# Fitting an antibody to D-ribose pyranase

This site on D-ribose pyranase from Pediococcus pentosaceus poses a mixed chemical problem: a binder must cover a hydrophobic chain end while accommodating backbone polar groups and nearby charges. All structures and binding effects described here are computed predictions rather than measurements.

Target sequence: MKKTKMINSDMSRVIAQMGHFDKLSIGDAGMPVPMGIEKIDLAVDNGIPSFMQVLTNVLEELEVQRIYLAEEIKTENPKMLENIKALMPETPITFMPHSDMKQDLNNCHAFVRTGEMTPYSNIILESGVVF

Starting antibody Fv: VH: EVQLVQSGAEVKKPGESLKISCKGSGYSSRSKGMAWVRQMPGKGLEWMGMINIYDGDARYSPSFQGQVTISADKSITTAYLQWSSLKASDTAMYYCARERMDDGKVKAYWGQGTLVTVSS VL: DIVMTQTPLSSPVTLGQPASISCRSSQSLVSINGNNKLSWLQQRPGQPPRLLIYKASNRASGVPDRFSGSGAGTDFTLKISRVEAEDVGVYYCMQTFQEHPTFGGGTKVEIK

Modelled complex:
Amino acid sequence: MKKTKMINSDMSRVIAQMGHFDKLSIGDAGMPVPMGIEKIDLAVDNGIPSFMQVLTNVLEELEVQRIYLAEEIKTENPKMLENIKALMPETPITFMPHSDMKQDLNNCHAFVRTGEMTPYSNIILESGVVF
Amino acid sequence: EVQLVQSGAEVKKPGESLKISCKGSGYSSRSKGMAWVRQMPGKGLEWMGMINIYDGDARYSPSFQGQVTISADKSITTAYLQWSSLKASDTAMYYCARERMDDGKVKAYWGQGTLVTVSS
Amino acid sequence: DIVMTQTPLSSPVTLGQPASISCRSSQSLVSINGNNKLSWLQQRPGQPPRLLIYKASNRASGVPDRFSGSGAGTDFTLKISRVEAEDVGVYYCMQTFQEHPTFGGGTKVEIK
């Protein structure tokens, strides 16, 4: 028996509206979110849900052609970077300063806030062609 | 209703520059990508690259990186394909294409093609 | 780059009979969400290409149901259940797994 793994209605709606080049962000509990973008706040408690849990759930529904990560993740959270690469081994990565990443949130359809507490656990997902 | 209209056929000599265009009409707010595809005479299709027409972010196939320039003018929903110095091997039909999601189904739109002939 | 190999190169078919076209990729086209990132295009003589099938088996808008796609991983098939005169042309598979798609070499379908 197969069931849809994504049961969050706000995430499902946002992903259904995304086309080629559109962006969705997922981040840690402390990431500042600009005014004017939709925040889908999933955080319940410290670490709940984790960044990797939410990312894995989103990737069940979203076709991704490129991801964007903060340069700082390389030195400040290399285990998270390793986990992301293991989950998405064929997906190109563009690194940018964390400050630039915060500005680029303005170009995302939404920011999905997790309970993740480890530093620089933020990703921008760029949608690929739907077909 | 939705159409991609390409500029007319071109006859050029080696070394000349050229810029061809693909203009979208109708509603394009849901699709940002415009692709270019080459078809040399009697040959198959080759994906050259594509551009996000709203921010100008162009992506190229490795075979075409540095060989052509893809650009856009979002105010008129137009993508361009440009050569600084044409070669005889650039003789081909050039198509533009874009996708649209329509009620959960994909529809692709293709321009009519622009024939570029480069000969001495 | 992912290499796409089509067979046959030419498929002469009697009108009203089925046609079957094969496409093989040099690596798996299965995305993280389980979708096979494989499309089929049709190019009629003197016309631009037309999308027929996406995600291996989904018919694009306006495509007749005599066209069907199947397969997974590295092996894919396009079938035309009853070839009509208007189906003459060249058929291409295309992978969209990578950021830059690649095409198969094409299969010419013609009426014999």

H: and L: mark the binder's heavy and light chains, and unprefixed residues belong to the target. Numbering is sequential along each chain. The baseline is the best design so far, initially the starting Fv.

## Trial 1

Problem: L:Lys37 forms a salt bridge with Glu63 and hydrogen-bonds to the backbone of Val129 and Phe131. Does the L:Lys37Arg variant lose affinity?

Solution: No, predicted affinity is preserved, and the baseline stays. Arginine keeps the salt bridge and the Val129 bond, though not the Phe131 bond. Either positive side chain appears to suit Glu63.

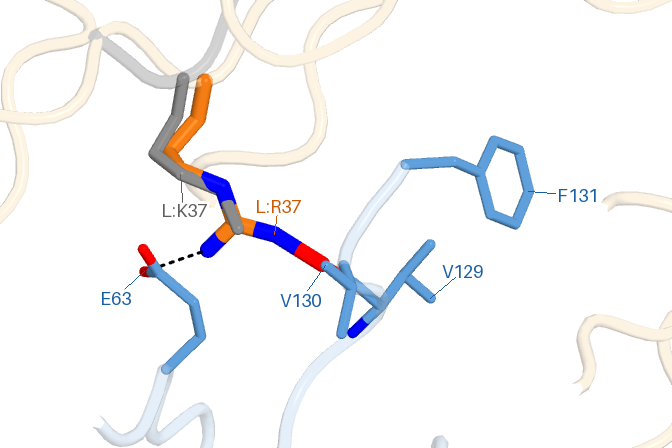
L:Lys37Arg beside Glu63, Val129 and Phe131, with the old side chain gray, the new one orange and target residues blue. These views use one predicted model apiece and draw its polar contacts as dashes; some don't hold up in repeat predictions, and the text doesn't count them.

## Trial 2

Problem: H:Glu99 lies against Val129 and Phe131 and bonds to the Val130 backbone, while L:Ser39 grazes Phe131. Is binding impaired by H:Glu99Asp with L:Ser39Thr?

Solution: No, it is predicted to be preserved, and neither substitution is carried forward. Aspartate bonds to the His20 and Val130 backbones, and threonine to that of Phe131. The added hydrogen bonds may only repay the cost of displacing water.

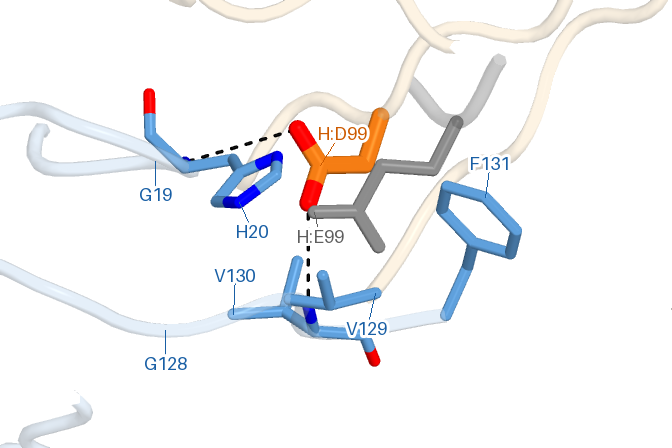
H:Glu99Asp with His20, Val130 and Phe131.

## Trial 3

Problem: H:Asn52 rests on Phe21, H:Asp57 sits near the like-charged Glu126, and H:Glu99 holds the target's tail, Val129 to Phe131. Compared with the baseline, do H:Asn52Leu, H:Asp57Phe and H:Glu99Ser improve binding?

Solution: No, predicted binding declines. The antibody docks differently, with leucine against Glu61, Leu62 and Glu63, phenylalanine against Lys2, Thr4 and Glu61, and serine at the tail. The greasier CDR-H2 loop may favor another patch, but no single substitution can be blamed.

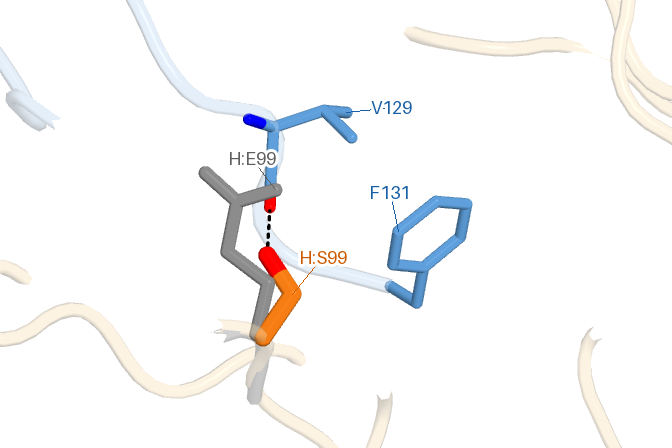
H:Glu99Ser near Val129 and Phe131, with the old binder laid onto the new pose.

## Trial 4

Problem: H:Met101 touches Val130, H:Val106 touches Val130 and Phe131, and L:Phe97 meets Glu90. Does a variant with H:Met101Phe, H:Val106Ile and L:Phe97Tyr lose affinity?

Solution: No, computed affinity holds about level, leaving the baseline unchanged. Phenylalanine also reaches Met18 and Gly19, and tyrosine hydrogen-bonds to Glu90, but isoleucine loses touch with Phe131. Gains and losses may cancel.

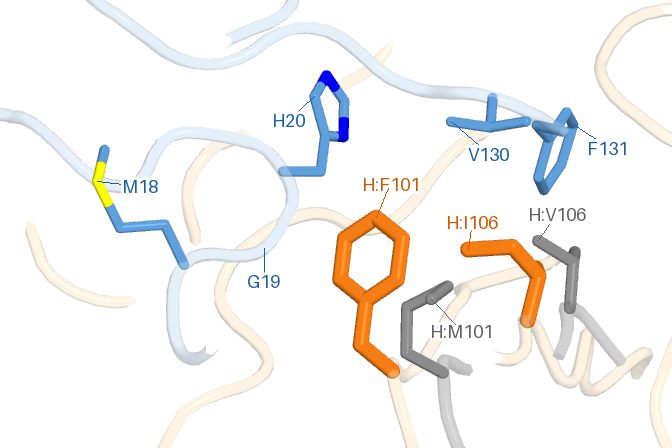
H:Met101Phe and H:Val106Ile among Met18, Gly19, Val130 and Phe131.

## Trial 5

Problem: In CDR-H3, H:Arg100 has no lasting target contact and H:Met101 touches Val130; in CDR-L1, L:Lys37 pairs with Glu63. Is binding impaired by H:Arg100Glu, H:Met101Lys and L:Lys37Arg?

Solution: Not at all; predicted binding is enhanced, and all three enter the baseline. H:Lys101 hydrogen-bonds to the Met18 backbone, L:Arg37 keeps its predecessor's contacts, and H:Glu100 finds no steady partner. Since L:Lys37Arg alone is neutral, the gain probably involves the heavy-chain pair, perhaps through the new bond or the loop's shape.

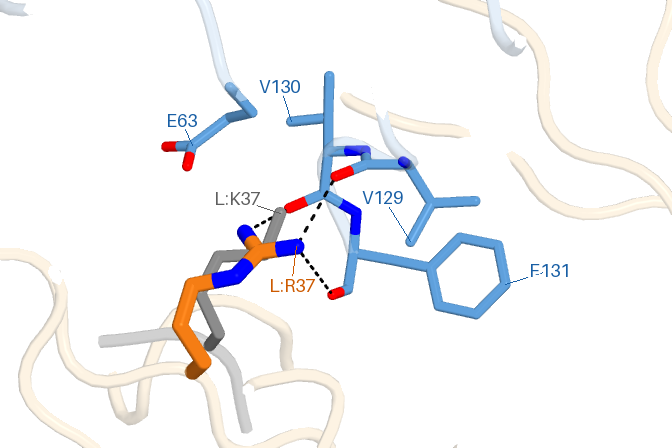
L:Lys37Arg with Glu63 and Val129 to Phe131.

## Trial 6

Problem: H:Ile51 brushes Phe21, H:Glu99 packs along the tail and bonds to its backbone, and L:Arg37 links Glu63 to the tail. Do H:Ile51Leu, H:Glu99Ile and L:Arg37Lys improve on the baseline?

Solution: No, modelled binding probably declines. Leucine still only brushes Phe21, isoleucine keeps just the Phe131 packing, and lysine lacks the Phe131 bond. H:Lys101 also loses its bond to Met18. Together these losses may loosen the grip.

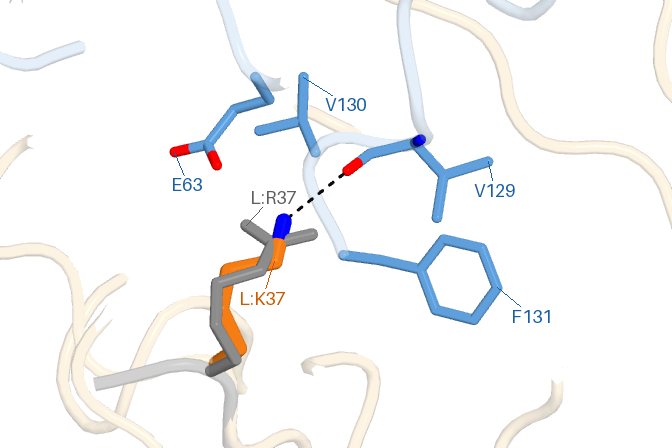
L:Arg37Lys beside Glu63, Val129 and Phe131.

## Trial 7

Problem: H:Asn52 contacts Phe21, while L:Thr96 lies against Val129 and Phe131 and bonds to the latter's backbone. Does the variant with H:Asn52Tyr and L:Thr96Tyr lose affinity?

Solution: Yes, a large loss is predicted. The antibody cannot be placed reliably, so there are no new contacts to interpret. One or both rings may be too bulky for spaces that smaller residues occupy.

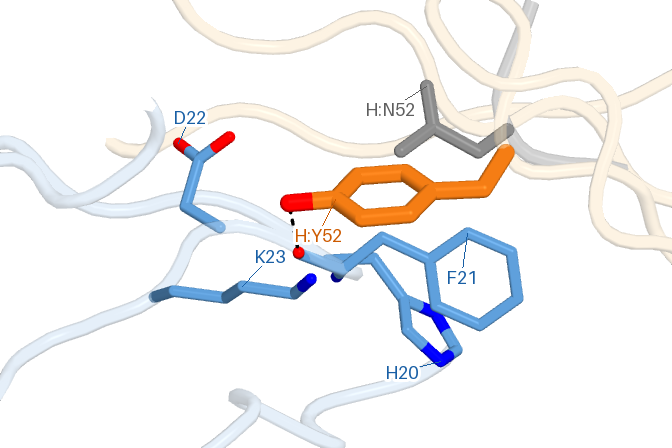
H:Asn52Tyr with His20, Phe21 and Asp22.

## Trial 8

Problem: H:Arg59 touches Phe21, bonds to Tyr68 and pairs with Glu126, while H:Glu99 and H:Val106 line the tail. Is binding impaired by H:Arg59Lys, H:Glu99Leu and H:Val106Asp?

Solution: Yes, predicted binding is severely impaired. No trustworthy pose emerges, so explanations are tentative. Lysine may fail to span arginine's partners, and aspartate puts a charge where valine meets the hydrophobic Val130 and Phe131.

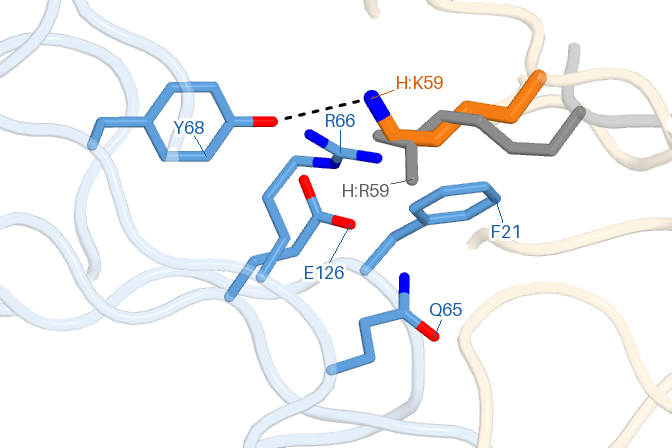
H:Arg59Lys with Phe21, Arg66, Tyr68 and Glu126.

## Trial 9

Problem: H:Asp57 lies near Glu126, H:Lys101 bonds to the Met18 backbone, and L:Lys55 touches Val130. Does a version with H:Asp57Phe, H:Lys101Met and L:Lys55Leu bind better than the baseline?

Solution: No, computed binding declines. Phenylalanine finds no stable contact, methionine only skims the target, and leucine settles against Glu63 and Val129. Losing the Met18 bond may outweigh any relief of charge repulsion, though the effects cannot be separated.

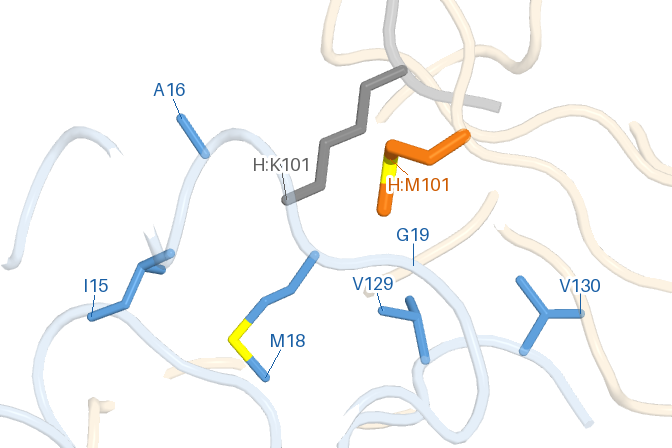
H:Lys101Met near Met18, Gly19 and Val129.

## Trial 10

Problem: H:Ala35, in CDR-H1, makes no consistent contact with the target. Does the H:Ala35Trp variant lose affinity?

Solution: No, it gains greatly in predicted affinity and becomes the baseline. Tryptophan packs against Val129 and Phe131. Its broad indole ring likely fills space that alanine's methyl group leaves empty, shielding the hydrophobic tail from water. As the only substitution, it earns the credit.

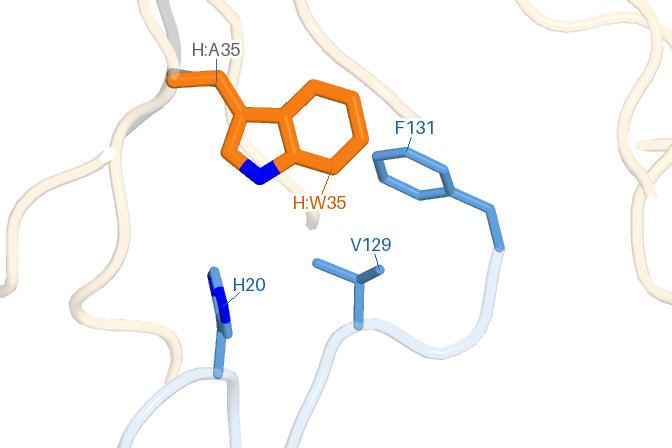
H:Ala35Trp with His20, Val129 and Phe131.

## Trial 11

Problem: H:Trp35 presses against Val129 and Phe131, and L:Ser31 lightly touches Glu63. Is binding impaired by H:Trp35Ala with L:Ser31Gly?

Solution: Yes, modelled binding is greatly impaired. Neither new residue keeps a steady target contact, and H:Ala108 loses its contact with Phe131. Given trial 10, removing the indole is the likely main cause, although glycine may contribute.

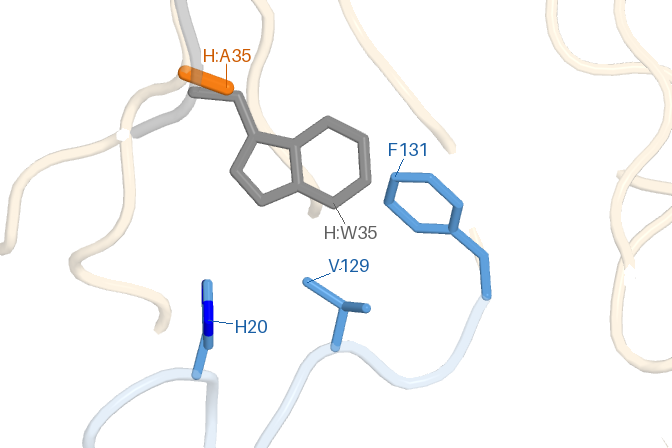
H:Trp35Ala with His20, Val129 and Phe131.

## Trial 12

Problem: H:Arg30 lies along Gln17 and Met18, bonding to the Gln17 backbone, while H:Arg59 engages Tyr68 and Glu126. Do H:Arg30Ser and H:Arg59Leu improve binding over the baseline?

Solution: No, predicted binding declines sharply. Serine makes a main-chain bond with Gly19, while leucine merely grazes Arg66. Losing the Glu126 salt bridge and Tyr68 hydrogen bond is a plausible cause, consistent with trial 8, but neither trial isolates H:Arg59.

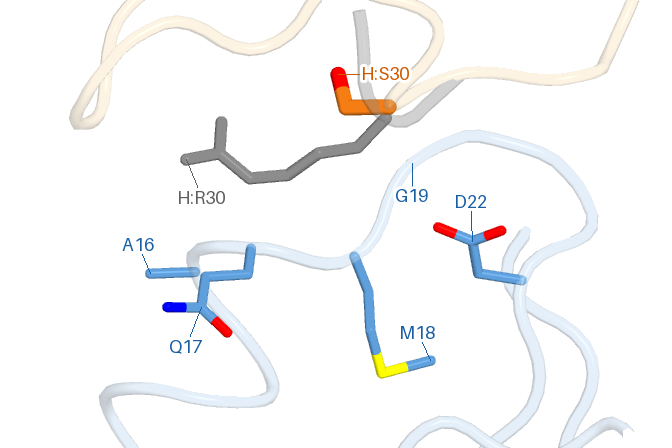
H:Arg30Ser beside Gln17, Met18 and Gly19.

## Trial 13

Problem: H:Glu99 contacts Val129, Val130 and Phe131 and bonds to the Val130 backbone. Does the H:Glu99Phe variant lose affinity?

Solution: No, predicted affinity is preserved, and the baseline keeps glutamate. Phenylalanine touches only Phe131, so glutamate's hydrogen bond seems dispensable, at least with H:Trp35 present. Aromatic packing or new bonds elsewhere, such as H:Lys101 to the Ala16 backbone, may compensate.

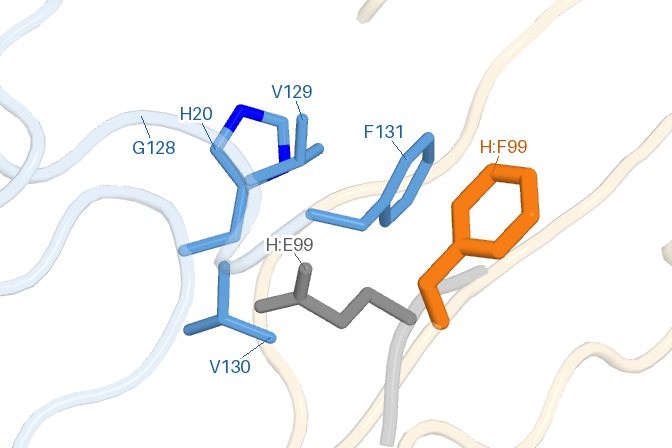
H:Glu99Phe with His20 and Val129 to Phe131.

## Trial 14

Problem: L:Asn33, in CDR-L1, rests against Glu60 and hydrogen-bonds to Glu63. Is binding impaired by L:Asn33Tyr?

Solution: Yes, it is predicted to be impaired. Tyrosine lies against Leu59 and Glu60 but makes no bond to Glu63, and L:Asn35 loses its own bond to that residue. Added packing apparently cannot replace the polar partners of this carboxylate.

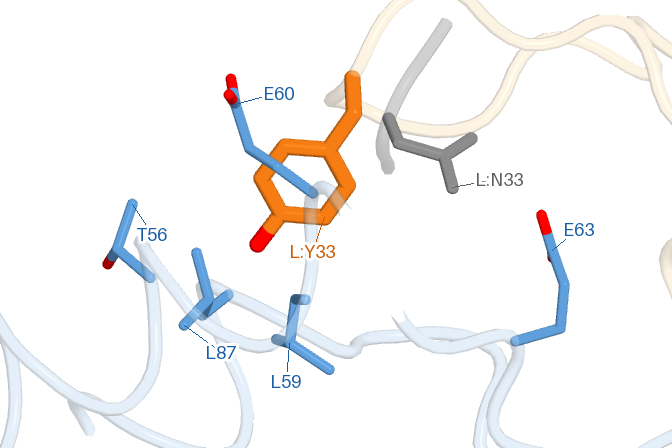
L:Asn33Tyr near Leu59, Glu60 and Glu63.

## Trial 15

Problem: H:Ser29 has no regular target contact, and L:Lys55, in CDR-L2, now forms a salt bridge with Glu63. Compared with the baseline, do H:Ser29Phe and L:Lys55Tyr improve binding?

Solution: Yes, predicted binding improves, and both are kept. Tyrosine hydrogen-bonds to Glu63 and packs against both it and Val130, which plausibly suits this border between polar and hydrophobic surface. H:Phe29 makes no steady contact, but an indirect contribution cannot be excluded.

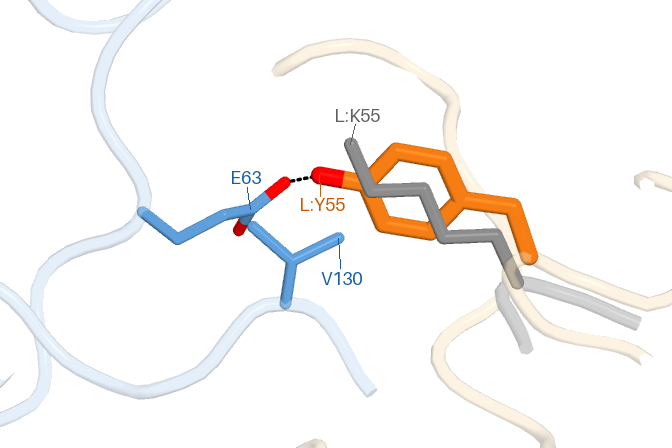
L:Lys55Tyr with Glu63 and Val130.

## The resulting design

The trial 15 design is the best overall, predicted to bind far better than the start. It carries H:Ser29Phe, H:Ala35Trp, H:Arg100Glu, H:Met101Lys, L:Lys37Arg and L:Lys55Tyr.

Final sequence: VH: EVQLVQSGAEVKKPGESLKISCKGSGYSFRSKGMWWVRQMPGKGLEWMGMINIYDGDARYSPSFQGQVTISADKSITTAYLQWSSLKASDTAMYYCAREEKDDGKVKAYWGQGTLVTVSS VL: DIVMTQTPLSSPVTLGQPASISCRSSQSLVSINGNNRLSWLQQRPGQPPRLLIYYASNRASGVPDRFSGSGAGTDFTLKISRVEAEDVGVYYCMQTFQEHPTFGGGTKVEIK

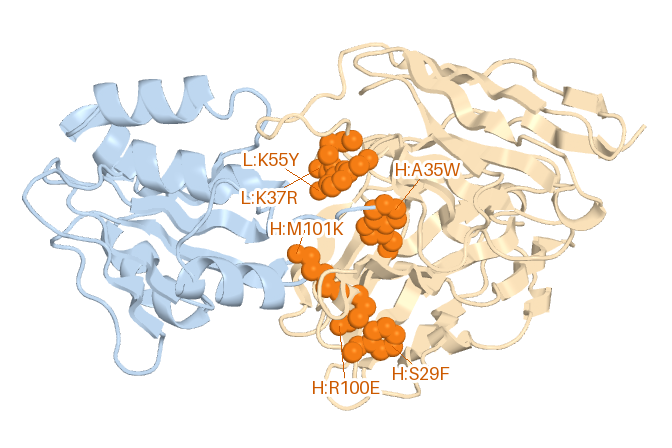
The whole final complex, with the target pale blue, the binder pale orange and side chains that differ from the start as orange spheres.

## What this target wants

Above all, the predictions favor enclosing Val129 to Phe131. The large aromatic H:Trp35 gives the clearest gain, joining a lining that includes H:Val106, L:Tyr54 and the small, hydrogen-bonding L:Thr96. H:Glu99 can give way to aspartate or phenylalanine in the settings tried, without benefit.

Around this core, they favor matched polar partners. Glu63 takes a positive residue at L:37 and hydrogen-bond donors at L:Asn33 and L:Tyr55. H:Arg59 serves Tyr68 and Glu126, and H:Lys101 reaches the Met18 backbone. Support for L:Tyr55, H:Arg59 and H:Lys101 comes only from combined substitutions.

The predictions argue against shrinking H:Trp35 to alanine or trading L:Asn33's hydrogen bond for bulk. They also disfavor the combinations that replace H:Arg59, put a charge at H:106, or bring large hydrophobic or aromatic side chains to H:52, H:57 or L:96.